A nanobody against a bacterial STAS domain

The surface our nanobody covers belongs to a STAS domain-containing protein from Gammaproteobacteria. It is mostly helical, a patch of hydrophobic side chains mixed with polar and charged groups.

The target sequence is: MSISSDLNNNALVIHIEEEFNFHCQAEFRQAYEEKIQSDTSGITIDFLRTRYIDSASLGMMLILREYVGKHCQAQENRIELVNCTRDVIEILRVTNFEKLFLLK

The starting nanobody is: QVQLVESGGGLVQAGGSLRLSCAASGYIDSILLIGWYRQAPGKERELVAGIDRLNGTTYYADSVKGRFTISRDNAKNTVYLQMNSLKPEDTAVYYCAAINVAGPAKLYWGQGTQVTVSS

Predicted complex (target, then binder):
Amino acid sequence: MSISSDLNNNALVIHIEEEFNFHCQAEFRQAYEEKIQSDTSGITIDFLRTRYIDSASLGMMLILREYVGKHCQAQENRIELVNCTRDVIEILRVTNFEKLFLLK
Amino acid sequence: QVQLVESGGGLVQAGGSLRLSCAASGYIDSILLIGWYRQAPGKERELVAGIDRLNGTTYYADSVKGRFTISRDNAKNTVYLQMNSLKPEDTAVYYCAAINVAGPAKLYWGQGTQVTVSS
Repeated sequence: MSISSDLNNNALVIHIEEEFNFHCQAEFRQAYEEKIQSDTSGITIDFLRTRYIDSASLGMMLILREYVGKHCQAQENRIELVNCTRDVIEILRVTNFEKLFLLK
Repeated sequence: QVQLVESGGGLVQAGGSLRLSCAASGYIDSILLIGWYRQAPGKERELVAGIDRLNGTTYYADSVKGRFTISRDNAKNTVYLQMNSLKPEDTAVYYCAAINVAGPAKLYWGQGTQVTVSS
């Protein structure tokens, strides 16, 4: 249900829930907008709990890239995606998102 | 490369209706999501209605559900947003947007069309 985030040592980690979908817009935006600072140097999205994503959530990730490029020292092409399941990785690959992010 | 051109915005009294159009052109066979975002003064853009080709789903934000209808004319490569029972809170710039995945994925935006709902 709830997307959360932690900013520690200028690194932001956003924790996604079981479904990362259209209904997550406000929570996802709030998770980074409230915490990114001009000296934020690393951004990670943690999919540990995530079993489902949709095209709206892919759009949210693209909007995050735009925000990062405009507002902090983290590089938009070095946002890390961690703990993705096989199904999530497959969606990222067939949609060509894997070239825009760092899959770890 | 995708080009999106919106039309249909304007000034309307509360309770009225408008129909927005978005004509898509270019490399449109690989569009994954197409829909309408809006940005009210002092707020961030939010997706209010969209068509998701990854899973076949149509989205509506809770604030517009039952009042707005998204539809597509595939022959004209045009997406419509029918906006009924308009409220002053619907006042915003409305942007057509699309995710195209024909290369590195990219979110394309139209120029925006102003919708103003007077009380």

Numbering runs sequentially along each chain and follows no antibody scheme. Nothing here is measured: the structures are computed, and every effect on binding is a judgment drawn from how a prediction model rates the interface. Each candidate makes one swap in the running best, initially the starting nanobody, and is compared with it.

We begin in CDR1 with Leu33Ile, where the leucine rests against the target's Ser55. This is predicted to weaken binding greatly, so we leave it behind. Isoleucine holds no steady contact, and although new contacts appear elsewhere, the binder's Leu32 loses the target's Thr95 and its Tyr59 loses Ala56. Branching closer to the backbone may shift how the loop sits.

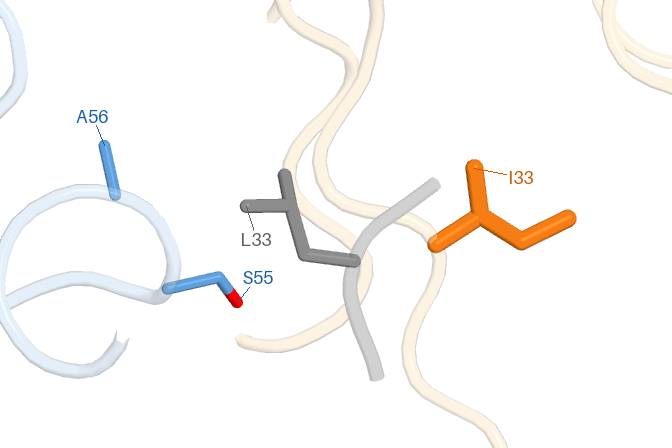
Leu33Ile beside the target's Ser55 and Ala56, with the old side chain gray, the new one orange and target residues blue. Here and below, any dashes link polar atoms that lie close in one sampled model; the discussion ignores those that don't recur across predictions.

Over in CDR3, Ala102Gly replaces an alanine with no lasting target contact. The calculation is indifferent, and alanine stays. Glycine makes no contact either, so the missing methyl group probably matters little.

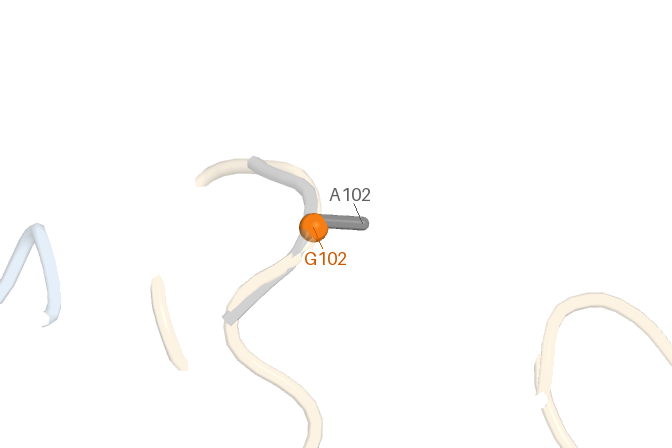
Ala102Gly, with no target residue close enough to draw.

Leu32Met changes a CDR1 leucine that packs against the target's Ser55 and Thr95. The candidate is far inferior by the score and is dropped. Methionine only grazes those residues, even as CDR3 gains contacts. A flexible, unbranched chain may fill this spot less snugly.

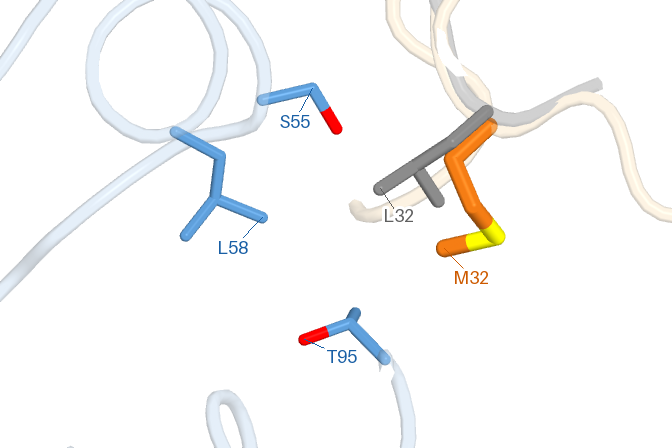
Leu32Met with the target's Ser55, Leu58 and Thr95.

Now take Asp52Asn in CDR2. The aspartate packs on the target's Ser55 and hydrogen-bonds to both its side chain and its backbone, while lying near the like-charged Asp54. The calculation strongly disfavors the swap, and we keep aspartate. The model cannot place this nanobody with confidence, so there are no new contacts to read. Perhaps the carboxylate's hydrogen bonds are worth more than relief from repulsion.

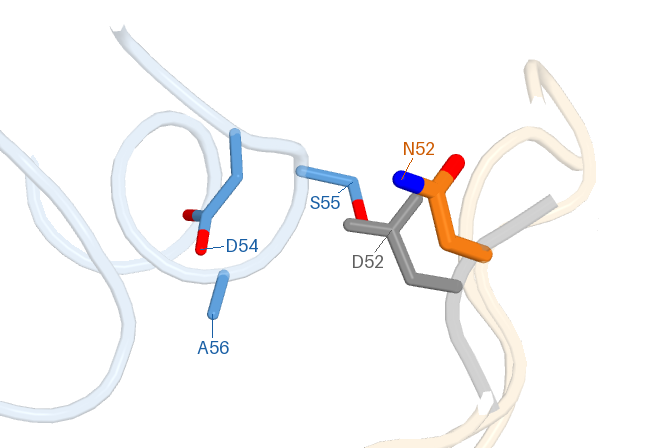
Asp52Asn with the target's Asp54, Ser55 and Ala56.

Ala105Pro alters a CDR3 alanine that lies against the target's Phe97. It is predicted to strengthen binding and becomes the running best. Proline keeps Phe97 and also reaches the target's Asn96 and Leu100. Its ring likely supplies more nonpolar surface while steadying the loop.

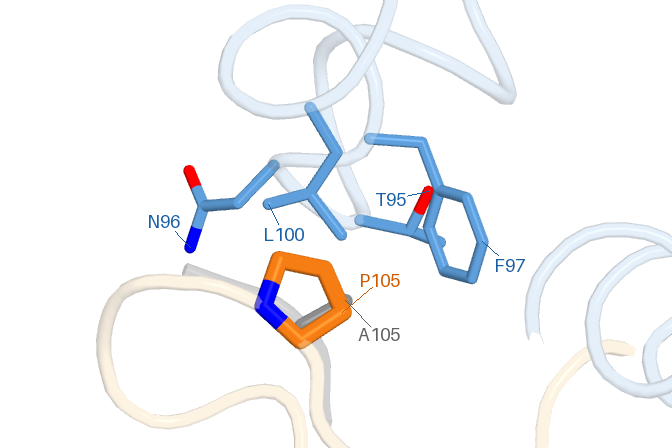
Ala105Pro with the target's Thr95, Asn96, Phe97 and Leu100.

With Leu32Glu, a charge replaces the leucine that touches the target's Ser55 and Thr95. This candidate underperforms in silico and is set aside. The residue gains a backbone hydrogen bond to Ser55 but gives up its packing. A carboxylate seems a poor substitute for hydrocarbon here.

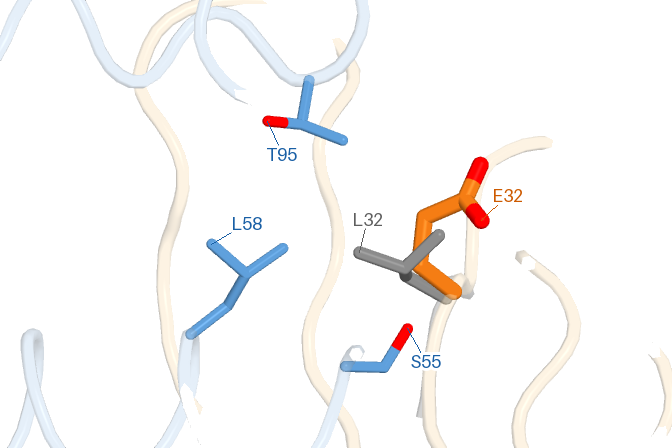
Leu32Glu with the target's Ser55, Leu58 and Thr95.

In CDR2, Asn55Leu removes an asparagine that hydrogen-bonds to the target's Tyr52. The swap is predicted to be harmless but no help, so it is not adopted. Leucine leans on the target's Asp54 instead. Either the contacts are of similar value or neither counts for much.

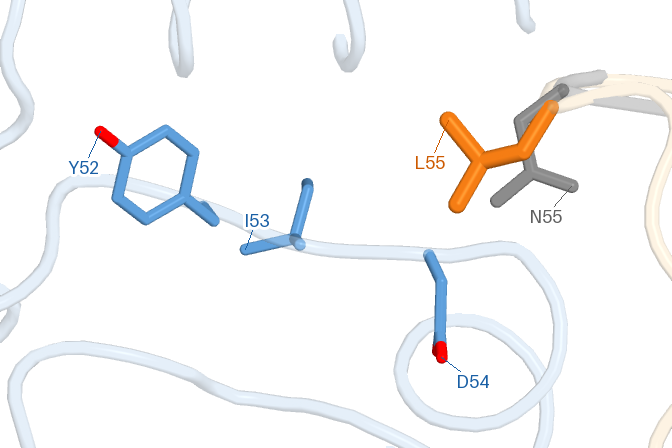
Asn55Leu with the target's Tyr52, Ile53 and Asp54.

Leu32Ile rearranges the carbons of the leucine that meets the target's Ser55 and Thr95. It outperforms the running best in silico and takes its place, with Pro105 retained. Isoleucine both packs on Ser55 and makes a backbone hydrogen bond to it, while the binder's Leu54 takes over Thr95. Glutamate had that bond too, so the advantage probably comes from pairing it with close nonpolar packing.

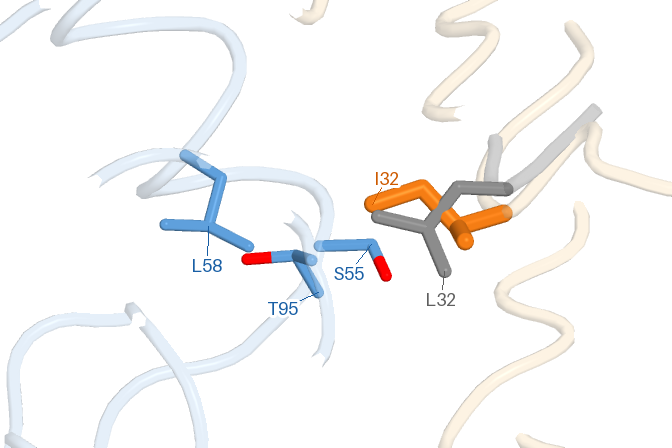
Leu32Ile with the target's Ser55, Leu58 and Thr95.

Back in CDR3, Pro104Leu replaces a proline that just brushes the target's Leu100. By the score it is about level, and proline remains. Leucine does pack against the target's Lys99 and Leu100, but extra contact here apparently adds little.

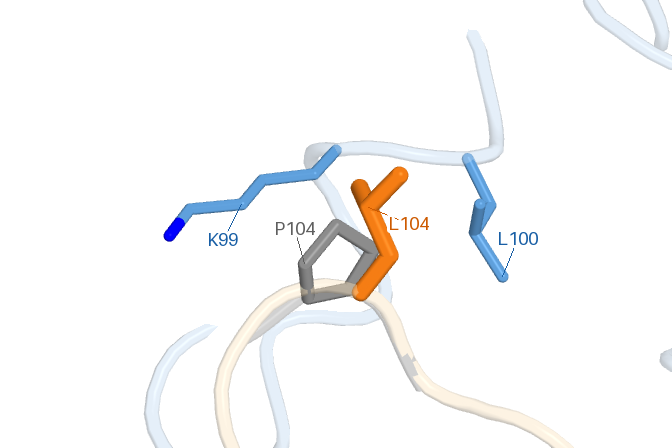
Pro104Leu with the target's Lys99 and Leu100.

Next door, Pro105Arg exchanges the ring lying on the target's Asn96, Phe97 and Leu100 for a long, charged chain. The prediction is much weaker binding, and we hold on to proline. Arginine keeps those contacts and adds a hydrogen bond to the backbone of Thr95. However, the binder's Val101 and Gly103 lose their backbone hydrogen bonds to Asn96, and its Ile32 stops packing on Ser55. The bulky residue probably pushes the loop out of position.

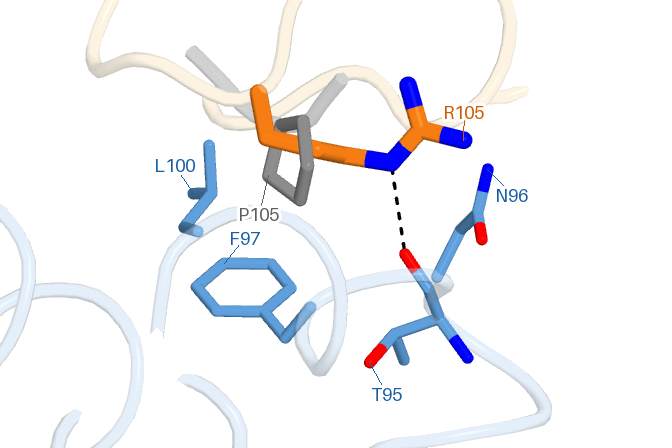
Pro105Arg with the target's Thr95, Asn96, Phe97 and Leu100.

Lys106His concerns a CDR3 lysine that hardly reaches the target's Leu62. Predicted binding is essentially unchanged, so lysine is kept. Histidine is just as marginal, suggesting that this side chain contributes little.

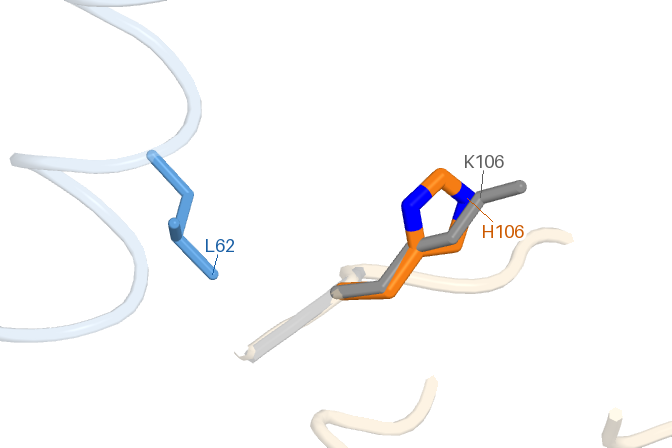
Lys106His with the target's Leu62.

We return to CDR1 for Leu33Pro, replacing the leucine that sits on the target's Ser55. This is predicted to be very harmful and goes no further. Proline only skims Ser55, the binder's Ile32 loses both its bond and its packing there, and its Asp52 stops packing there too. As with isoleucine, crowding near the backbone may disturb the surrounding residues.

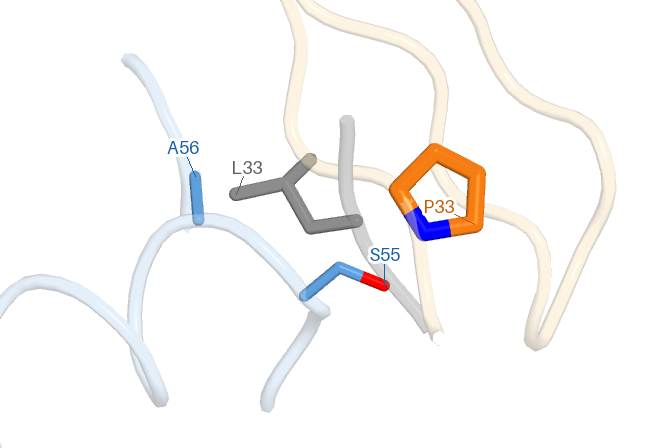
Leu33Pro with the target's Ser55 and Ala56.

Ile32Asn puts an amide where isoleucine packs on the target's Ser55 and bonds to it through the backbone. The running best is far superior by the score, and it stands. Asparagine hydrogen-bonds to Ser55, but the packing is gone. Again, a polar contact does not seem to make up for nonpolar fit.

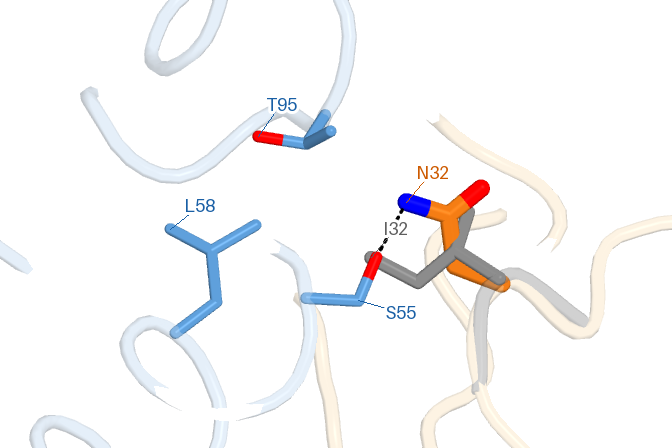
Ile32Asn with the target's Ser55, Leu58 and Thr95.

Asp52Glu lengthens the CDR2 acid that bonds to the side chain and backbone of the target's Ser55. The calculation disfavors it, so aspartate continues. Glutamate still packs and hydrogen-bonds there but misses the serine's backbone. The binder's Ile32 also comes away from Ser55, and its Leu54 from Thr95. The charge is preserved, so the extra length is the likely problem.

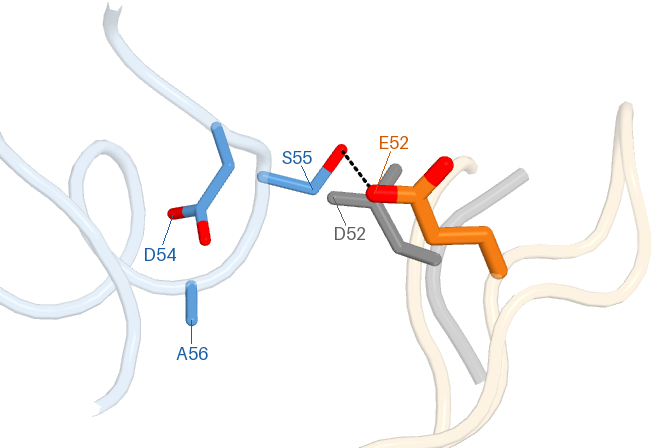
Asp52Glu with the target's Asp54, Ser55 and Ala56.

In CDR3, Ile99Val trims a residue that covers the target's Gly59 and Leu62. The candidate performs about equally in silico, and we stay with isoleucine. Valine retains only Leu62, which hints that the Gly59 contact is dispensable.

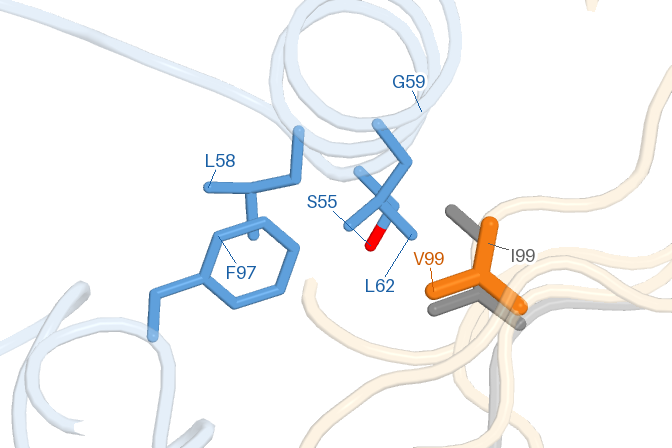
Ile99Val with the target's Ser55, Leu58, Gly59, Leu62 and Phe97.

Asp52Thr offers a hydroxyl in place of the carboxylate holding the target's Ser55. Binding is predicted to weaken sharply, and the swap is discarded. Threonine makes only glancing contact, and the binder's Ile32 and Leu54 again lose their partners. Together with asparagine and glutamate, this suggests that both aspartate's charge and its reach matter.

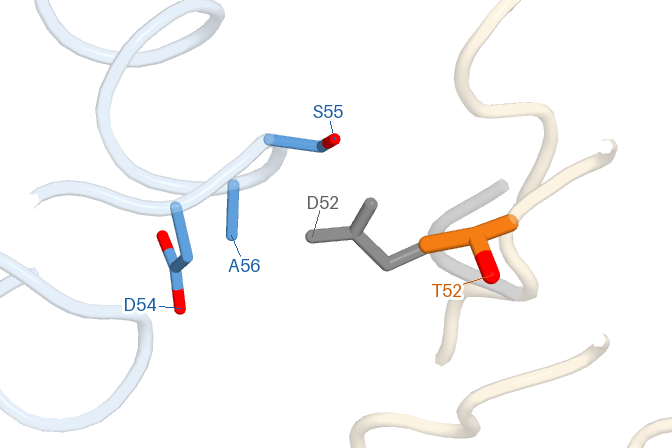
Asp52Thr with the target's Asp54, Ser55 and Ala56.

Leu107Met changes a CDR3 leucine resting on the target's Leu62 and Ile63. The calculation has no real preference, which leaves leucine in place. Methionine keeps Ile63 and trades Leu62 for Gly59, so this stretch of helix appears to accept either hydrophobic shape.

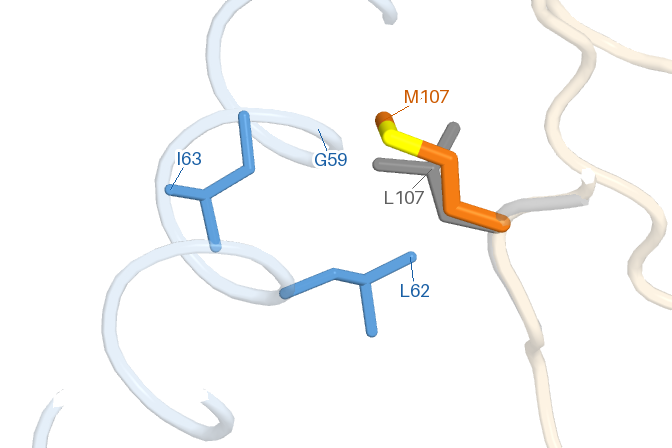
Leu107Met with the target's Gly59, Leu62 and Ile63.

Ile32Gly strips the side chain from the CDR1 residue that packs and bonds at the target's Ser55. It underperforms badly in silico, and isoleucine stays. Glycine scarcely meets Ser55. The binder's Asp52 is no longer close to the target's Asp54, but any relief is probably outweighed by lost packing and a looser loop.

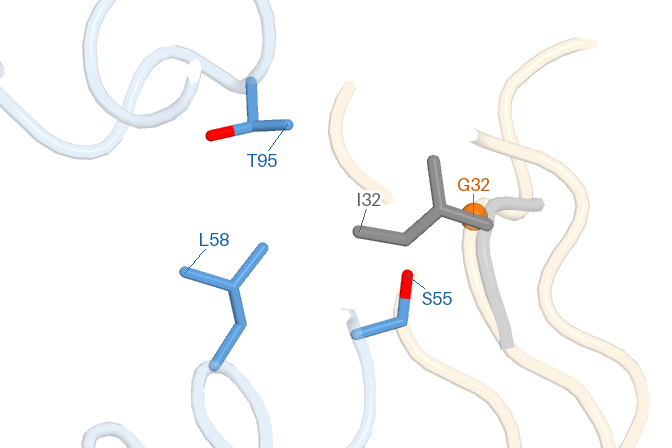
Ile32Gly with the target's Ser55, Leu58 and Thr95.

The best design overall carries Ala105Pro and Leu32Ile. It is far superior to the start by the score, and its interface is predicted with confidence.

Its sequence is: QVQLVESGGGLVQAGGSLRLSCAASGYIDSIILIGWYRQAPGKERELVAGIDRLNGTTYYADSVKGRFTISRDNAKNTVYLQMNSLKPEDTAVYYCAAINVAGPPKLYWGQGTQVTVSS

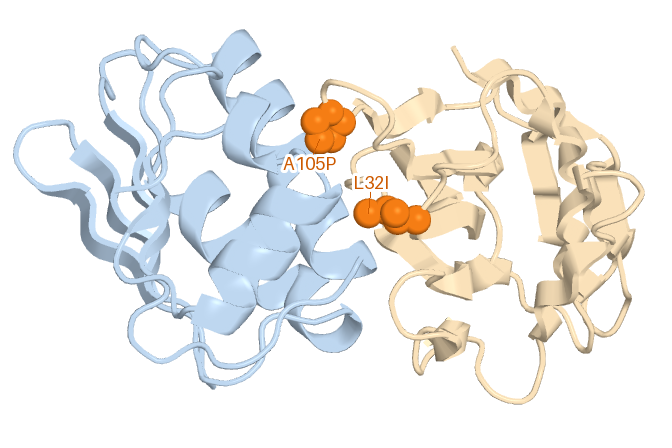
The whole final complex, with the target pale blue, the binder pale orange and the side chains that differ from the start as orange spheres.

So what does this target want? The predictions favor a precise fit around its Ser55, supplied by a branched hydrophobic residue at binder position 32, best of all isoleucine, with leucine at 33 and aspartate at 52. At the target's Asn96, Phe97 and Leu100, they favor a compact proline at binder position 105, with the backbone bonds from Val101 and Gly103 to Asn96 intact.

Along the helix bearing the target's Leu62 and Ile63, binder positions 99 and 107 accept the similar hydrophobic residues tried, and positions 55, 102, 104 and 106 each tolerate their swap. The binder's Tyr37, Leu47 and Tyr59 add packing, and its Glu44 forms a salt bridge with the target's Arg29, though their importance is untested.

The predictions advise against polar residues, methionine or glycine at binder position 32, isoleucine or proline at 33, even close relatives of aspartate at 52, and arginine at 105. They favor preserving the arrangement around the target's Ser55 and Asn96 over adding contacts that disturb it.